Student: The site on this target, protein S100-A8 from Sorex, is a helical surface rich in leucine and isoleucine, with charged and polar groups around it. How does a binder cover the oily part while satisfying its borders?

Target sequence: MLTDLENSLNTLIDVFHKYSLQKGNNHAVDKNDFKKLIDTECPKYTKSKDSNTWFKELDINSDGAVNFEEYLILLIKIGVIAHEQSHSE

Starting design, a 93-residue minibinder: SEEEEREELIKEVQKYLPKFAEIIKSVEEALKDMENDPDNSPTIIKLFRALVNFLKALTKEIFPKLEEAIKKFSDSDIDILKAILKILKLILN

Folding the sequences together gives this model.
């Protein structure tokens, strides 16, 4: 039996893997796959910045890809933005 | 020293814990709005349900260690705390 933490983490990982590239032992989302993720899954909540700007802000280690930790940061920022947009009017 | 750095990390994370609770509430409300909008893909809904569950699980499984006078945190606990602090700082910007 998996814990709630393990189950939720697995789901987050499964979606991440739809867009990640396999390079050696690291799975990360490059700039082109990141744009696909944004345009496909989160278009309503990411229009305030273009995908290159989002990518640059999230690529903290500047290796040209978004890793899983940076991906989680994106999701939380989108959630906060979506909530704020629902109340901005 | 390493122990001083760990103590400062723990204190900084504790400073942001009320913000983390606010973030969870905001993401839960965002999820409700997303679920009511038929234009949102099933994937984003599944993703945000998992995100809410993950954040809540962190508060149940990790944050109690910060409130208890427990022994030294493991290296993996420190990595988790650093990730949490990084996330909180980026959201506040």

Tutor: All structures here are models, and their effects on binding are computed, not measured. The binder's second helix lays Leu47, Phe48, Leu51 and Phe54 across the target's hydrophobic surface. Its first helix reaches target Gly79 and His83, and its third meets target Glu69 and Ile73. Each round alters the incumbent, the best binder so far.

Student: What happens with A30E/T43S/E61F?

Tutor: It ranks far lower, with no reliable bound arrangement. Binder Ala30 originally sits against target Gly79 and His83, Thr43 against target Val15 and Glu41, and Glu61 against target Leu5. Glutamate may crowd the alanine's space, but the three effects cannot be separated.

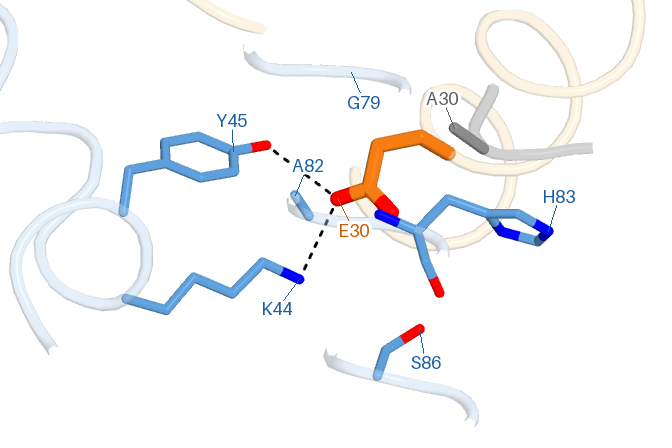
A30E near target Gly79, Ala82 and His83, with the old side chain gray, the new one orange and target residues blue. The close-ups each come from a single predicted structure, whose polar contacts are dashed; the text counts only contacts that most of the models share.

Student: And S41A/L47R/L90R?

Tutor: Binding is predicted to weaken, and the placement is again uncertain. Alanine cannot make binder Ser41's hydrogen bond to target Glu41. The arginines put charge where leucines covered target Leu12, Val15 and Leu75, and Ile60 and Ile73, which is plausibly costly.

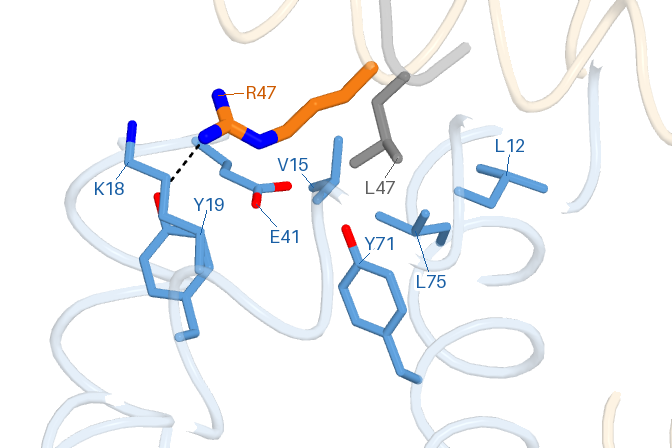
L47R with target Leu12, Val15, Tyr71 and Leu75.

Student: How does E2P/K46Y/F73P fare?

Tutor: It ranks about level, so the incumbent stays. Binder Tyr46 keeps lysine's contact with target Thr11 and adds Val15, while binder positions 2 and 73 make no lasting target contact before or after. Extra contact need not bring a gain.

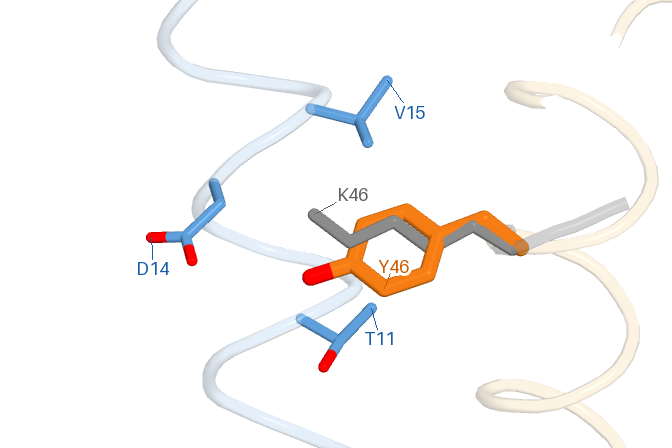
K46Y beside target Thr11, Asp14 and Val15.

Student: What about K86R alone?

Tutor: The ranking is essentially unchanged, and lysine is retained. Both side chains form a salt bridge with target Glu69. Arginine also rests against that residue, but either positive group seems to serve.

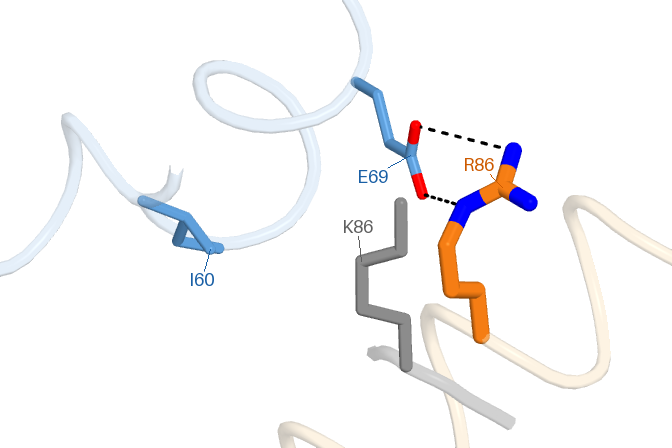
K86R with target Ile60 and Glu69.

Student: What comes of N40S/I44S/A50V?

Tutor: That variant ranks lower. Binder position 40 loses its hydrogen bond to target Tyr45. Binder Ser44 bonds to the backbone of target Glu41 but gives up isoleucine's packing against Glu41, Cys42 and Tyr45. Binder Val50 adds target Ser8 to its neighbors, which apparently does not offset the losses.

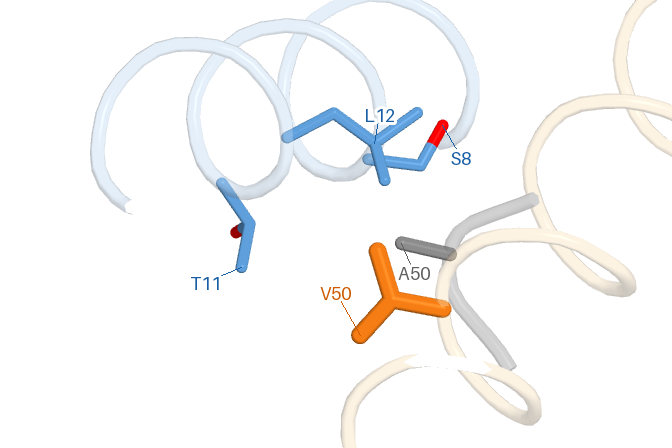
A50V beside target Ser8, Thr11 and Leu12.

Student: And F48W/L55V/E61R?

Tutor: It is predicted to weaken binding greatly, and no dependable complex emerges. Binder Phe48 lies against target Leu75, Ile78 and Gly79, where tryptophan may be too bulky. The shortened side chain at binder position 55 or the charge reversal near target Leu5 could also contribute.

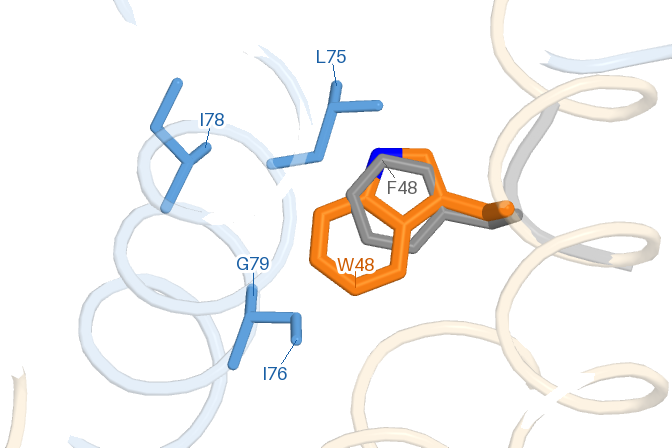
F48W with target Leu75, Ile76, Ile78 and Gly79.

Student: Where does A30G/T43E/F48H land?

Tutor: About even with the incumbent, which remains. Binder His48 still meets target Leu75 and Ile78, while Gly30 and Glu43 only graze the target. Meanwhile, binder Val27 gains target Ile76, and binder Met34 gains target Ile78 and Ala82. Smaller side chains may let the first helix settle differently.

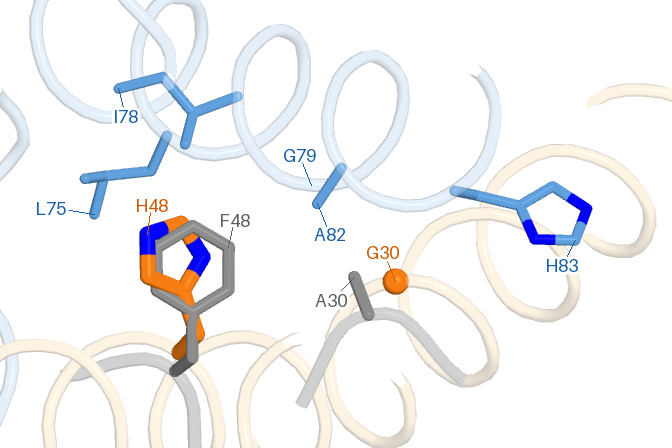
F48H and A30G with target Leu75, Ile78, Gly79, Ala82 and His83.

Student: What does F54I/L58M/L90M do?

Tutor: It ranks lower. Binder Ile54 keeps target Leu5, Leu9 and Leu12 and adds Ser8, but a branched side chain may fill that space less well than a ring. Binder Met58 loses leucine's contact with target Leu5, while Met90 preserves those with target Ile60 and Ile73. Suspicion therefore falls on the second helix.

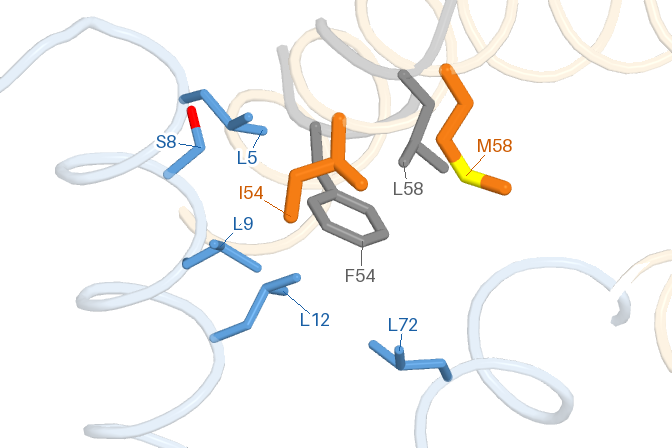
F54I and L58M with target Leu5, Ser8, Leu9, Leu12 and Leu72.

Student: And A30R by itself?

Tutor: Predicted binding weakens, and the model cannot place the binder with confidence. Here one substitution is responsible. Alanine fits against target Gly79 and His83, so a long, charged replacement probably lacks room. That would also fit the glutamate and glycine variants.

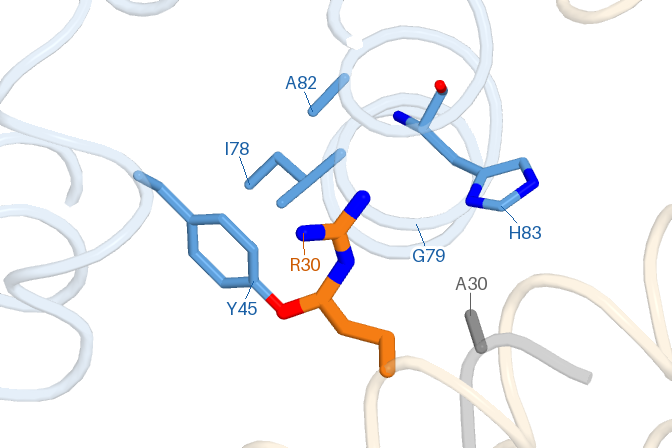
A30R with target Ile78, Gly79, Ala82 and His83.

Student: How about F48M?

Tutor: It ranks higher and becomes the incumbent. Methionine touches target Leu75, Ile78 and Gly79 more lightly than phenylalanine did. Binder Ala30 and Met34 both gain target Ala82, although binder Ile44 loses target Tyr45. A flexible hydrophobic side chain may let the neighboring helix seat better.

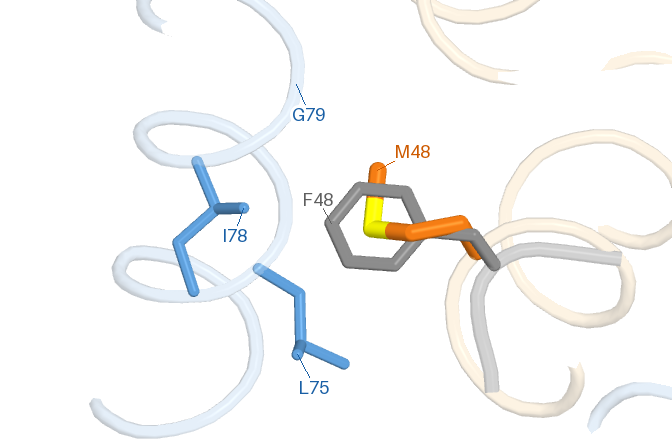
F48M against target Leu75, Ile78 and Gly79.

Student: What follows from D33H/E61Q/L90M?

Tutor: These are predicted to strengthen binding, and all three join Met48 in the incumbent. Binder His33 stays against target Ser86 without aspartate's hydrogen bond. Binder Gln61 brushes target Leu5 and removes a negative charge near target Asp4, possibly easing repulsion. Binder Met90 adds target Glu70 to Ile60 and Ile73. L90M also appeared in a lower-ranked variant, and no single substitution can claim this gain.

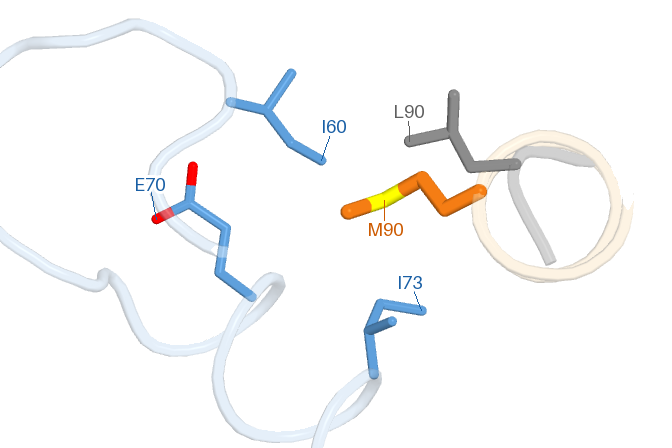
L90M with target Ile60, Glu70 and Ile73.

Student: And E29D/A30G/L47T?

Tutor: The trio ranks higher and is carried forward. Binder Asp29 keeps the contact with target His83, Gly30 touches the target only lightly, and Thr47 retains target Leu75 while giving up Leu12 and Val15. Elsewhere, binder Val27 gains target Ile76, binder His33 gains target Ala82, and binder Met34 gains target Ile78. All three side chains shrink, so better seating of the first helix is a reasonable inference, though it also loses some contacts.

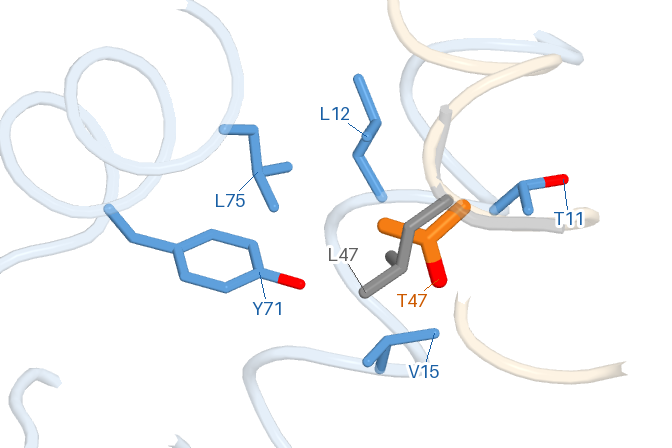
L47T with target Leu12, Val15 and Leu75.

Student: What is the result of M34S/M48K/I87K?

Tutor: It ranks far lower, with no trustworthy docking arrangement. In the incumbent, Met34 covers target Tyr45, Ile78 and Ala82, Met48 meets target Leu75 and Ile78, and Ile87 skims target Ile73 and Ile76. A short polar group and two charges probably suit these largely nonpolar neighbors poorly.

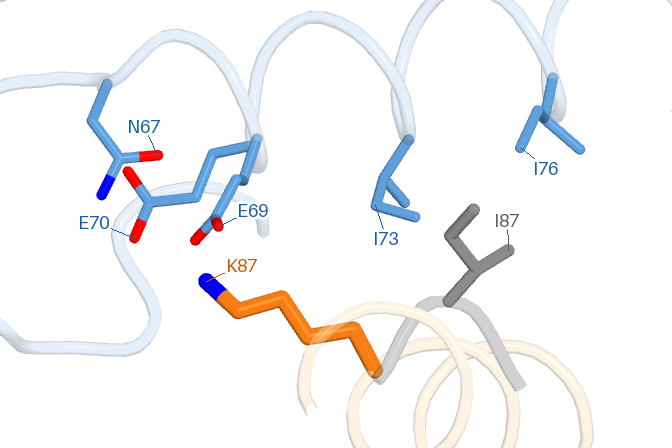
I87K, with the variant laid onto the earlier design's pose, near target Glu69, Ile73 and Ile76.

Student: And S26T/T47I/I87Y?

Tutor: Binding is predicted to weaken. Binder Thr26 presses more firmly on target Val80 and His83, and Ile47 recovers target Val15. However, binder Tyr87 turns toward target Glu69, and binder Lys86 loses its salt bridge there. Binder Asp29 also leaves target His83. Those losses may outweigh the added packing.

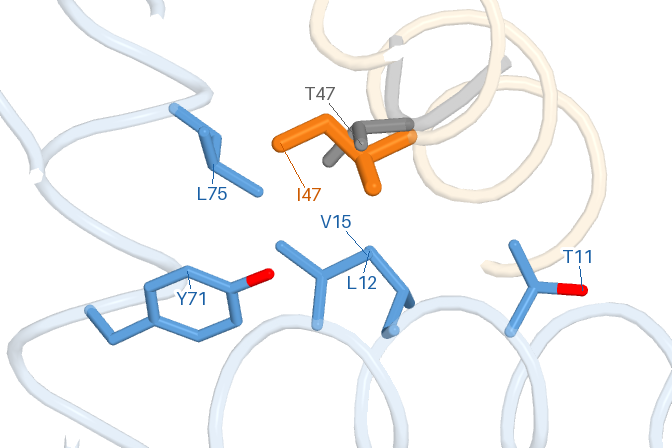
T47I with target Leu12, Val15 and Leu75.

Student: What does I87N do alone?

Tutor: It ranks lower. Asparagine contacts target Ile60 and Ile73, where isoleucine only skimmed Ile73 and Ile76, but it brings a polar amide to an oily patch. Binder Lys86 again loses its salt bridge, and binder Leu55 loses target Ile76. Isoleucine may help position the third helix, which would also fit the lysine and tyrosine variants.

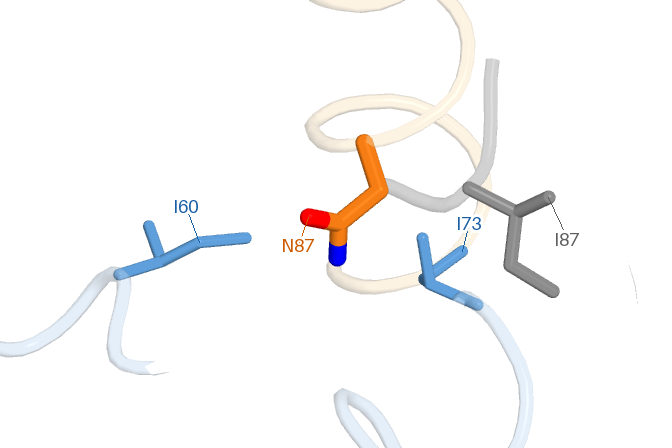
I87N, with the old binder laid onto the new pose, beside target Ile60 and Ile73.

Student: How does S26N/D37V/I91N compare?

Tutor: It ranks below the incumbent. Binder Asn26 grazes the same target residues as serine. Binder Val37 cannot form aspartate's salt bridge with target Lys44, and binder Asp39 loses its bridge too. Binder Asn91 loosens the contact with target Ile76. Lost charge pairing and lost hydrophobic cover could both matter.

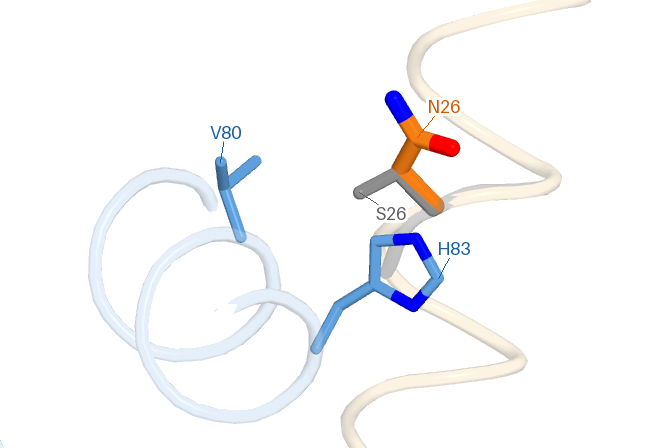
S26N near target Val80 and His83.

Student: And S41E/F54V/I80A?

Tutor: A large weakening of binding is predicted. Binder Val54 gains target Ser8 but no longer reaches Leu12, and binder Ala80 and Leu58 both lose target Leu5. Binder position 41, now glutamate, shifts its slight contact from target Glu41 to Thr40. Reduced cover on the target's first helix is a likely cause, though not an isolated one.

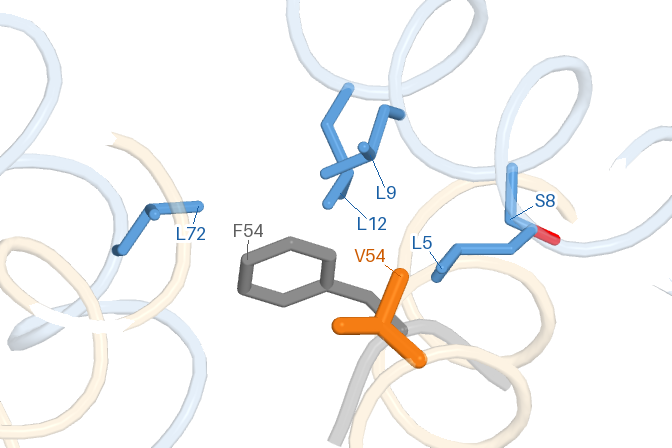
F54V with target Leu5, Ser8, Leu9, Leu12 and Leu72.

Student: Which design comes out best overall?

Tutor: The one carrying E29D/A30G/D33H/L47T/F48M/E61Q/L90M. It ranks far higher than the start, and its predicted interface is confident.

Final sequence: SEEEEREELIKEVQKYLPKFAEIIKSVEDGLKHMENDPDNSPTIIKTMRALVNFLKALTKQIFPKLEEAIKKFSDSDIDILKAILKILKMILN

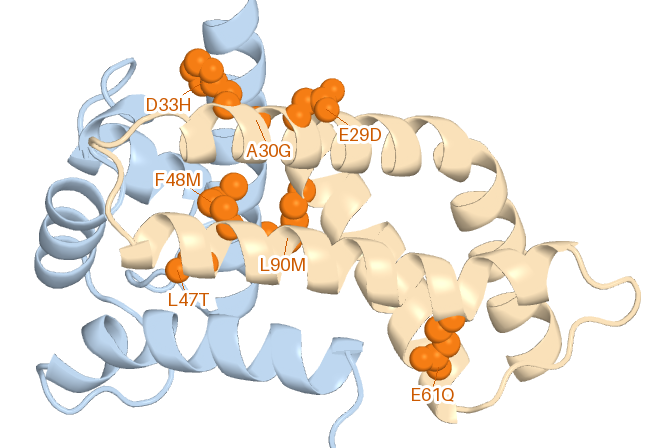
The whole final complex, with the target pale blue, the binder pale orange and side chains that differ from the start as orange spheres.

Student: So what does this target want from a binder?

Tutor: The predictions favor hydrophobic cover in two main places. Target Leu5, Leu9 and Leu12 take binder Phe54, with Leu58 and Ile80 also covering Leu5. Target Ile73, Leu75, Ile76 and Ile78 are covered by binder Met34, Met48, Leu51, Leu55, Met90 and Ile91, with Ile87 alongside.

Size matters too. The predictions favor flexible methionine over phenylalanine at binder position 48, and glycine or alanine at position 30, opposite target Gly79. A small threonine suffices at binder position 47. At the borders, they favor keeping binder Asp37 and Asp39 by target Lys44, Asn40 by target Tyr45, and a positive residue at position 86 by target Glu69.

They argue against a long, charged side chain at binder position 30 and a polar replacement for Ile87. Less certainly, since these changes came in groups, they argue against shrinking binder Phe54, enlarging position 48, or placing charge on the target's hydrophobic surface.